Engineer: The target is flavin mononucleotide-binding protein: MIRDLNKKECLKMLSENYIGHLAYVYNNSPFVIPITYYYDQKNITVIGYSGEGHKTKALRLNNAIALEVCEIQSINNWQSILIQGTFHELDGATAKYQLHQFSLGVKKLVSKKEDKDLNFINEFSGKVNFEAVPIVYILKIEEITGKIRKPI

The starting nanobody, numbered sequentially along its chain, is: QVQLVESGGGLVQAGGSLRLSCAASGFGVGFRYKGWYRQAPGKEREFVAAISASGRSTYYADSVKGRFTISRDNAKNTVYLQMNSLKPEDTAVYYCAVVIRNRSSQEFFFLYWGQGTQVTVSS

Computed backbone of the complex, before any changes:
Amino acid sequence: MIRDLNKKECLKMLSENYIGHLAYVYNNSPFVIPITYYYDQKNITVIGYSGEGHKTKALRLNNAIALEVCEIQSINNWQSILIQGTFHELDGATAKYQLHQFSLGVKKLVSKKEDKDLNFINEFSGKVNFEAVPIVYILKIEEITGKIRKPI
Amino acid sequence: QVQLVESGGGLVQAGGSLRLSCAASGFGVGFRYKGWYRQAPGKEREFVAAISASGRSTYYADSVKGRFTISRDNAKNTVYLQMNSLKPEDTAVYYCAVVIRNRSSQEFFFLYWGQGTQVTVSS
Repeated sequence: MIRDLNKKECLKMLSENYIGHLAYVYNNSPFVIPITYYYDQKNITVIGYSGEGHKTKALRLNNAIALEVCEIQSINNWQSILIQGTFHELDGATAKYQLHQFSLGVKKLVSKKEDKDLNFINEFSGKVNFEAVPIVYILKIEEITGKIRKPI
Repeated sequence: QVQLVESGGGLVQAGGSLRLSCAASGFGVGFRYKGWYRQAPGKEREFVAAISASGRSTYYADSVKGRFTISRDNAKNTVYLQMNSLKPEDTAVYYCAVVIRNRSSQEFFFLYWGQGTQVTVSS
């Protein structure tokens, strides 16, 4: 049985996960990469953190994105959401605040789901404290859809 | 933190026109889909119009198509609803909202809305 997810189900799935596949466009070609994210329920935005690279160059030229988040148990037991929206780079105090929210949020979610010590959060915090400033961004959600498949 | 402030409502004769404005402020509110909803006395709040972040896509309820036009000025973080050929059934409180689109259902989920502005259309 396949059906659409409703609003609550889509937002729940977005809020409970922290890995998704980010799609962007460069020179009319699509690219898809995994990212770690945190869903900010208060502002209905997705927080991310990145170094300089192909992704950030591309998104400065064309800020259209899609983000896919899925949970797959088997061929007939899965659910996924697709978000479409826009990329926005942050700076200054706003970037610092949002990176802090990202770090706290992801740490809590990973501890809950994976039951393990999370040194990668400390790596993000360490980079923020160095002279090389990381790129903090948000994804503003414009569209969301979701589907679920369950065994009969 | 997010504020949506509607203005431009009032009393108008049937066949007349009004232009509503919505000034938006707060973190994350800029460059988002915006919409207008309305609620008549004793009725559910209903969708009127929506506009994409860029302004390139617009959406209208069937009851207002051809009479109402949604637009935006992103430099001012302001959304407008031009209402022409007004009818008594357009009488309602009009709310500005930040929305997201559900592509599967073609509906809009609202995230925030303002205090509203009264529009009264007399015959």

Analyst: All structures and binding effects discussed here are computed, not measured.

Engineer: What does Gly30→Ser + Arg32→Tyr do in the binder's CDR1?

Analyst: The pair is predicted to weaken binding. In the parent, Gly30's backbone hydrogen-bonds to target Lys140, while Arg32 lies against that lysine and bonds to the backbone of target Asn43 and Ile44. The mutant cannot be placed reliably, so its contacts are unknown, and neither edit can be blamed alone.

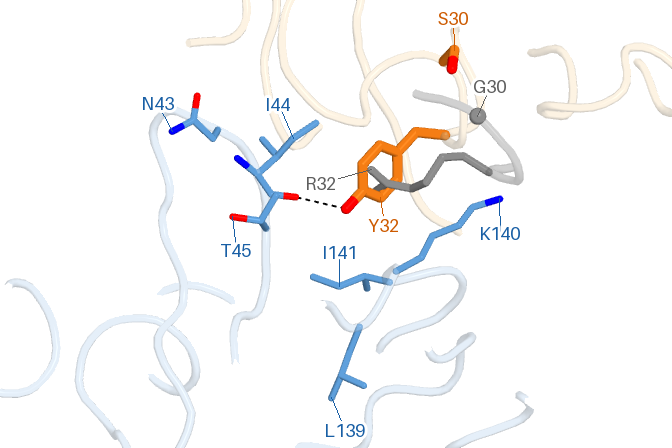
Gly30→Ser + Arg32→Tyr near target Asn43, Ile44 and Lys140, with old side chains gray, new ones orange and target residues blue. These views use one predicted model apiece and draw its polar contacts as dashes; the text goes by what most predictions agree on, which may be fewer bonds.

Engineer: And Ala53→Asn, in CDR2?

Analyst: Binding is predicted to weaken. Ala53 only grazes target Glu142, and the mutant has no dependable pose. A larger polar group may fit poorly there, but so light a contact explains little.

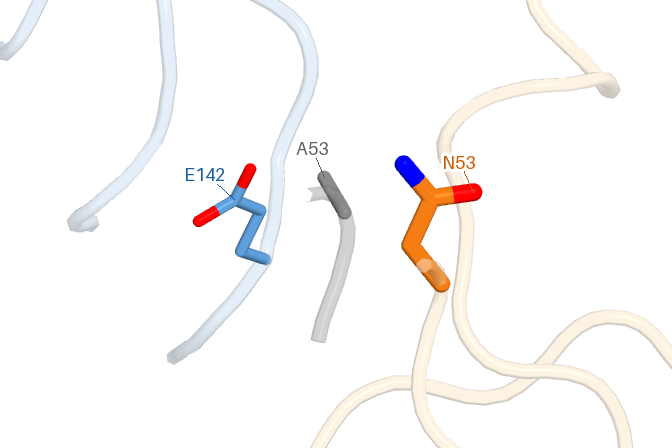
Ala53→Asn beside target Glu142.

Engineer: What about Arg32→Tyr by itself?

Analyst: That is predicted to weaken binding greatly. No trustworthy pose emerges, but a bulky, rigid tyrosine plausibly cannot reproduce arginine's hydrogen bonds to the target backbone at Asn43 and Ile44. The starting design remains the parent.

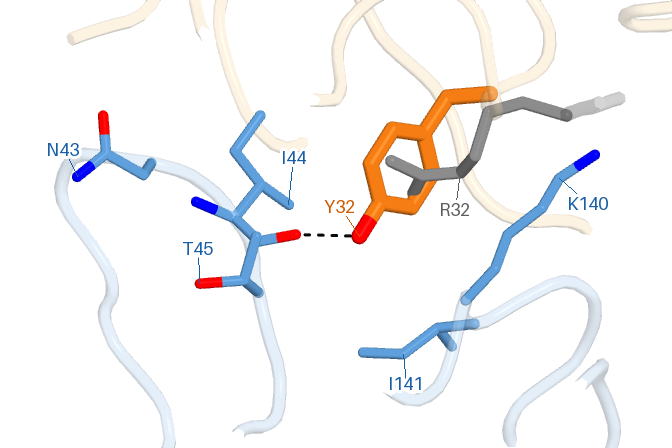
Arg32→Tyr with target Asn43, Ile44 and Lys140.

Engineer: How does Ile100→Val fare in CDR3?

Analyst: It is predicted to strengthen binding, and this mutant becomes the parent. Valine, one carbon smaller, nestles against the same target residues: Ile141, Glu142 and Ile144. Elsewhere, binder Val2 gains contact with target Asn43, while binder Arg101 loses its salt bridge to target Glu143 and binder Arg103 leaves target Thr145. The smaller side chain may let the loop settle better, though the contacts give no clear reason.

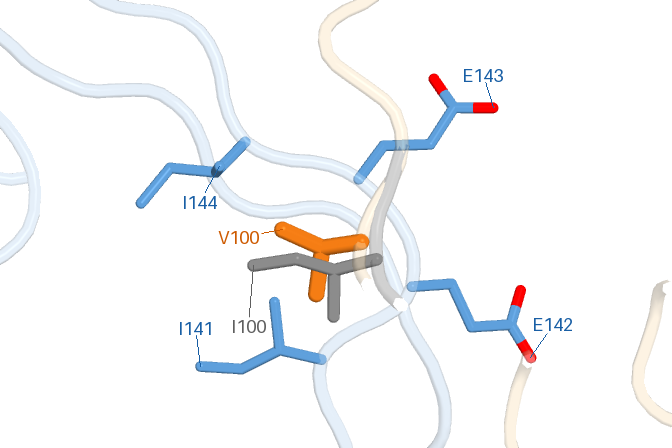
Ile100→Val among target Ile141, Glu142 and Ile144.

Engineer: What comes of Arg32→Thr + Val98→Leu, in CDR1 and CDR3?

Analyst: Together they are predicted to weaken binding. In this parent, Arg32 hydrogen-bonds to the backbone of target Ile44 and Ile141, whereas the short threonine merely brushes Ile141. Leu98 also gives up most of valine's contact with target Ile44. Either loss could matter, and new packing between binder Phe31 and target Lys140 apparently does not compensate.

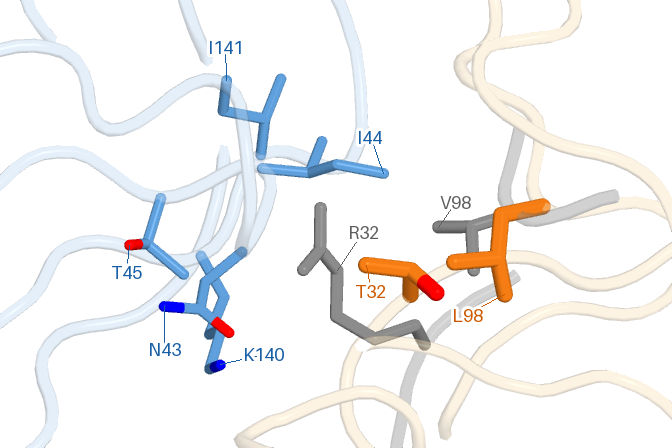
Arg32→Thr + Val98→Leu near target Ile44, Lys140 and Ile141.

Engineer: Suppose CDR1 takes Phe27→Tyr.

Analyst: The added hydroxyl is predicted to weaken binding. Phe27 sits among target Asn43, Leu90, Thr94, Gln98 and Ile138. Tyrosine keeps the others but loses Leu90, suggesting that a polar tip suits this partly hydrophobic patch less well. The salt bridge from binder Arg101 to target Glu143 returns without rescuing the mutant.

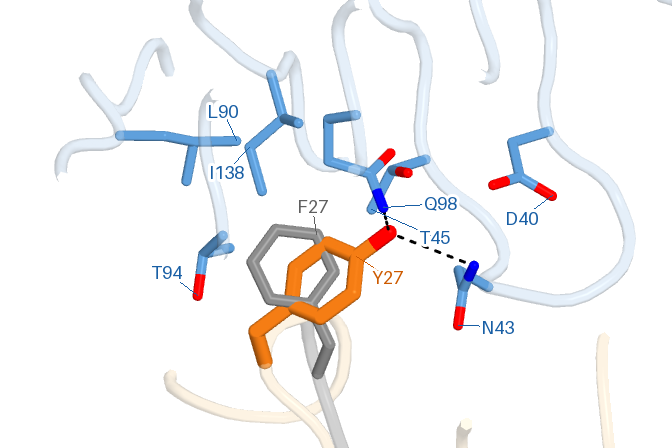
Phe27→Tyr amid target Asn43, Leu90, Thr94, Gln98 and Ile138.

Engineer: What happens with Arg101→Ser + Asn102→Asp in CDR3?

Analyst: Predicted binding weakens sharply. The parent's Arg101 pairs backbone to backbone with target Glu142 and Ile144 and rests against Glu143, while binder Asn102 skims target Ile144 and Thr145. The mutant's placement is uncertain. Removing a positive charge and adding a negative one beside an acidic strand could be costly, as could losing side-chain bulk.

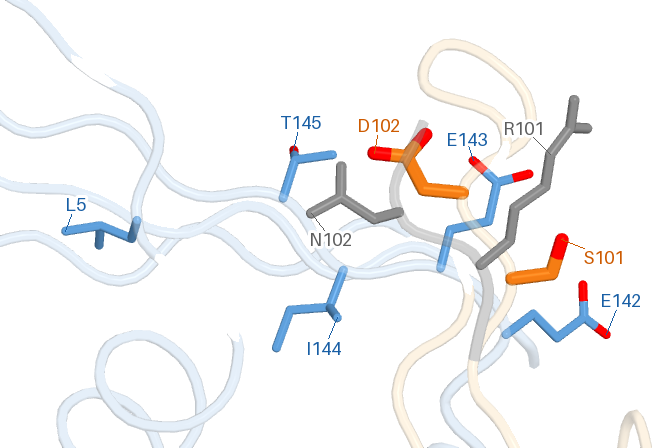
Arg101→Ser + Asn102→Asp, laid onto the parent's pose, along target Glu142 to Thr145.

Engineer: And Arg101→Met alone?

Analyst: This too is predicted to weaken binding greatly. Yet methionine retains the backbone bonds to target Glu142 and Ile144 and the packing against Glu143, so the contacts do not explain the drop.

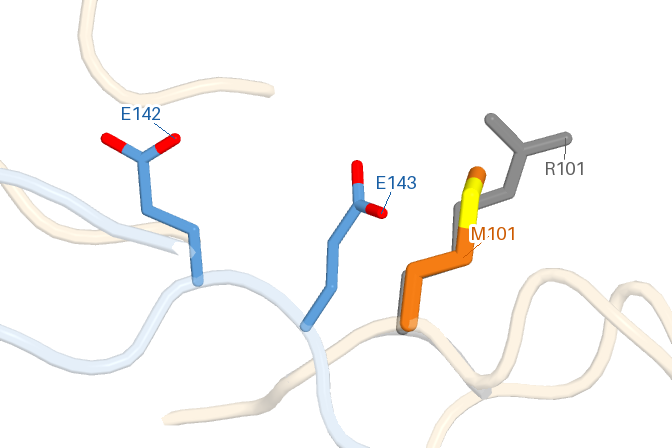
Arg101→Met beside target Glu142 and Glu143.

Engineer: Further along CDR3, what does Phe109→Trp do?

Analyst: Tryptophan is predicted to strengthen binding, and it is carried forward with Val100. It keeps phenylalanine's contacts with target Asn6, Lys7 and Ile144 and also reaches Cys10, so the larger ring probably fills the space between helix and strand more fully. Binder Asn102 gains a hydrogen bond to the backbone of target Ile144, while binder Arg32 loses its bond to target Ile141.

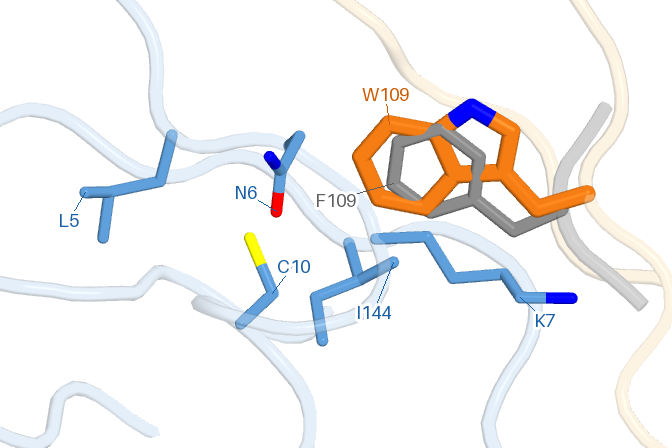
Phe109→Trp with target Asn6, Lys7, Cys10 and Ile144.

Engineer: How about the same swap in CDR1, Phe31→Trp?

Analyst: There it is predicted to weaken binding. Phe31 has only a faint contact with target Lys140, and tryptophan finds no lasting partner, although binder Arg32 regains its bond to target Ile141. The extra ring area seems to go unused.

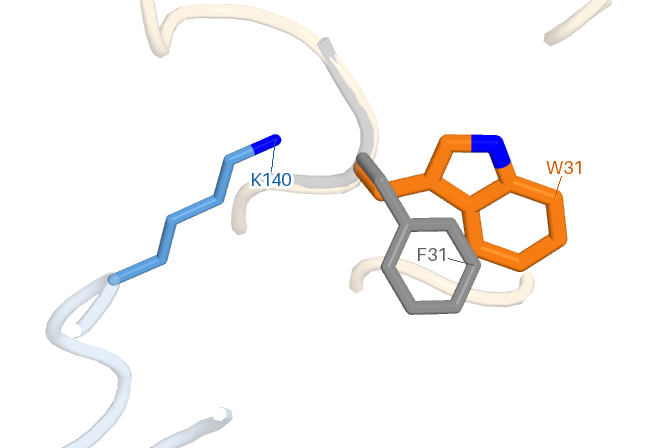
Phe31→Trp near target Lys140.

Engineer: What about Ala53→Ile + Phe110→Tyr, in CDR2 and CDR3?

Analyst: The combination is predicted to weaken binding. Isoleucine presses against target Glu142, which alanine hardly reaches, while Tyr110 preserves the hydrogen bond from its own backbone to target Lys7. Crowding a carboxylate with a hydrophobic group may be unfavorable, but this mutant does not separate the edits.

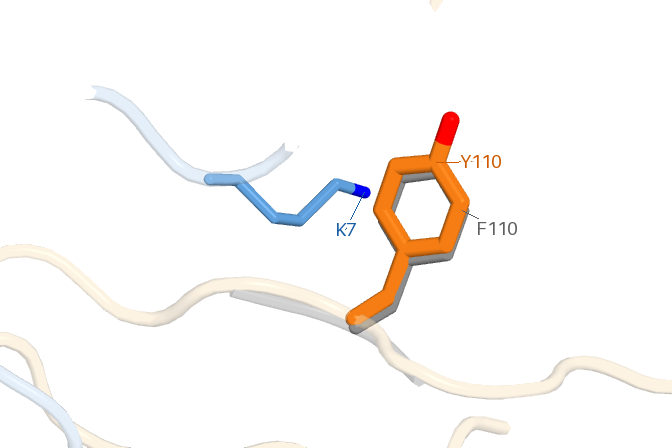
Phe110→Tyr beside target Lys7.

Engineer: What is the effect of Trp109→Glu?

Analyst: It is predicted to weaken binding by a wide margin. The parent's ring covers target Asn6, Lys7, Cys10 and Ile144, and the mutant yields no credible pose. Although glutamate could in principle pair with the lysine, the order of tryptophan, then phenylalanine, then glutamate suggests that this site rewards broad nonpolar packing.

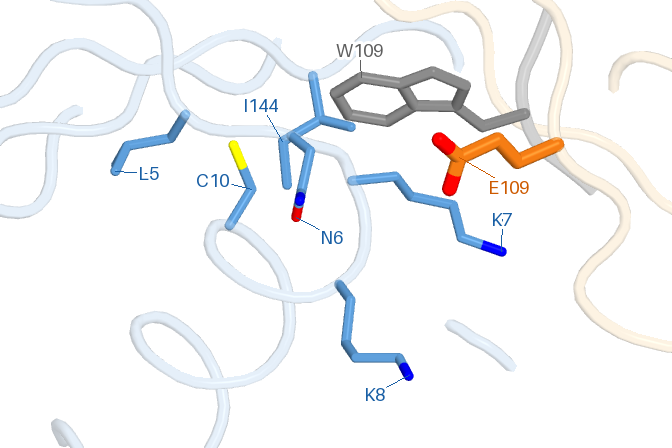
Trp109→Glu among target Asn6, Lys7, Cys10 and Ile144.

Engineer: And Ser104→Thr, also in CDR3?

Analyst: Predicted binding is essentially unchanged, so the parent stays. Both side chains just brush target Asp4 and Thr145, which presumably leaves the added methyl little to do.

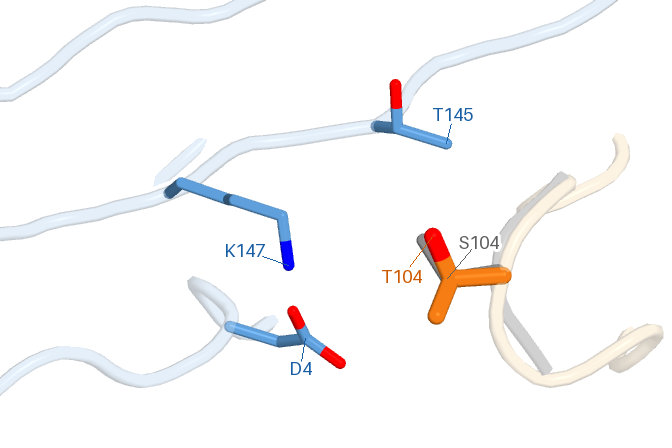
Ser104→Thr near target Asp4, Thr145 and Lys147.

Engineer: How does Ser104→Arg + Phe110→Tyr compare?

Analyst: It comes out about level with the parent in predicted binding and is not kept. Arg104 forms a salt bridge with target Asp4 and lies along Thr145 and Lys147, close to that lysine's positive charge. Tyr110 keeps the backbone bond to target Lys7. Binder Arg32 regains its bond to target Ile141, but binder Asn102 and Tyr112 lose their contacts with target Ile144 and Ile44, respectively. Gains and costs may cancel.

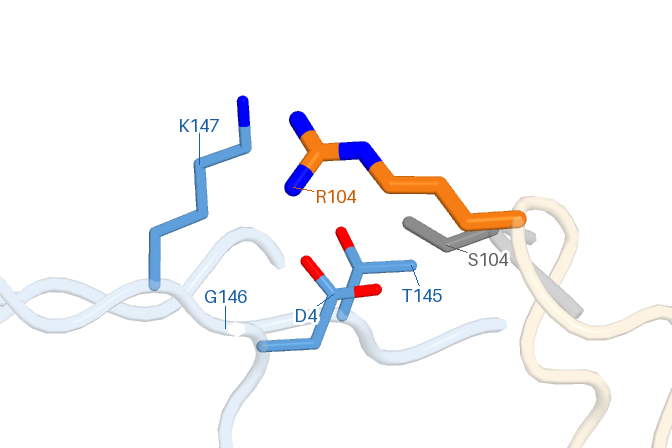
Ser104→Arg with target Asp4, Thr145 and Lys147.

Engineer: What does Arg32→His + Arg101→Trp give, across CDR1 and CDR3?

Analyst: This mutant is predicted to strengthen binding and becomes the parent. Arg32 bonds to the backbone of target Ile44 and leans on Lys140, whereas His32 bonds to the backbone of both Asn43 and Ile44 and rests against Ile44. Trp101 keeps the backbone pairing with target Glu142 and Ile144 and adds packing against Glu143, which arginine lacks in the preceding parent.

Elsewhere, binder Val2 gains a backbone bond with target Lys42, and binder Phe31 meets target His88 and Ile138. Binder Gly30 loses its bond to target Lys140, and binder Tyr112 leaves target Ile44. A compact hydrogen-bonding ring at 32 and a broad ring at 101 may seat the loops better, but neither edit can take the credit alone.

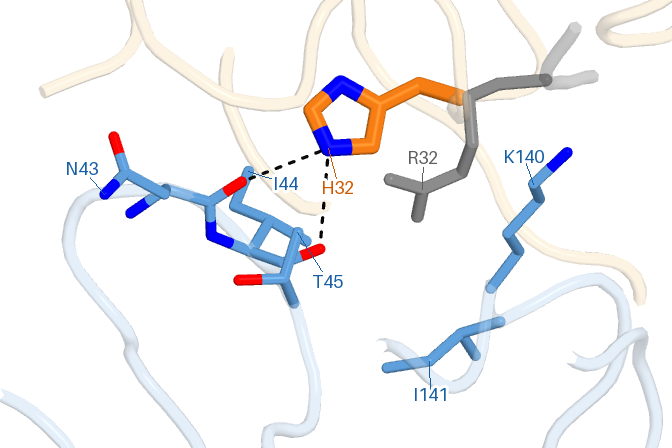
Arg32→His near target Asn43, Ile44 and Lys140.

Engineer: Which design is best overall?

Analyst: The one carrying Arg32→His + Ile100→Val + Arg101→Trp + Phe109→Trp, which is predicted to bind far more strongly than the start, with a confidently modelled interface: QVQLVESGGGLVQAGGSLRLSCAASGFGVGFHYKGWYRQAPGKEREFVAAISASGRSTYYADSVKGRFTISRDNAKNTVYLQMNSLKPEDTAVYYCAVVVWNRSSQEFWFLYWGQGTQVTVSS

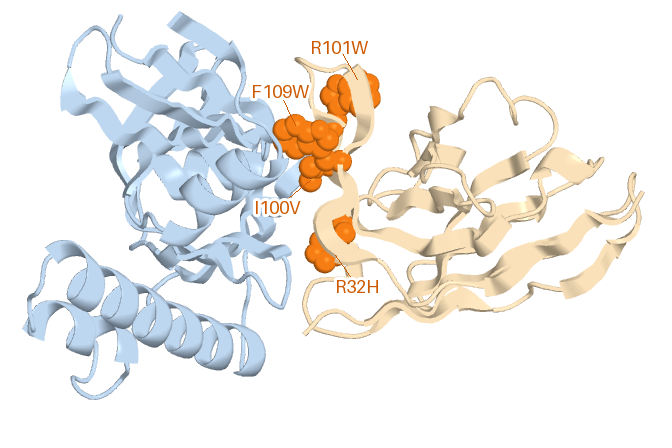
The whole final complex, with the target pale blue, the binder pale orange and side chains that differ from the start as orange spheres.

Engineer: So what does this target want from a binder?

Analyst: The predictions favor a CDR3 that pairs its backbone with the target strand at Glu142 and Ile144. Around that pairing, they favor a small branched hydrophobe at binder position 100 and a large aromatic at 109, reaching target Cys10. Binder Arg103 supplies a salt bridge to target Glu143, and position 101 need not be charged, since tryptophan serves there, at least alongside His32.

In CDR1, they favor a nonpolar ring at 27 against target Leu90 and Ile138, and a side chain at 32 that can hydrogen-bond to the target backbone around Asn43 and Ile44, as histidine and arginine do. Binder Val2, Val98 and Leu111 add hydrophobic cover over target Ile44.

On the binder, the predictions argue against tyrosine at 27 or 32, tryptophan at 31, methionine at 101 and glutamate at 109. They also disfavor Ser101 with Asp102, Thr32 with Leu98, and probably larger residues at 53. Position 104 tolerates change, but even the mutant with a new salt bridge there shows no predicted gain.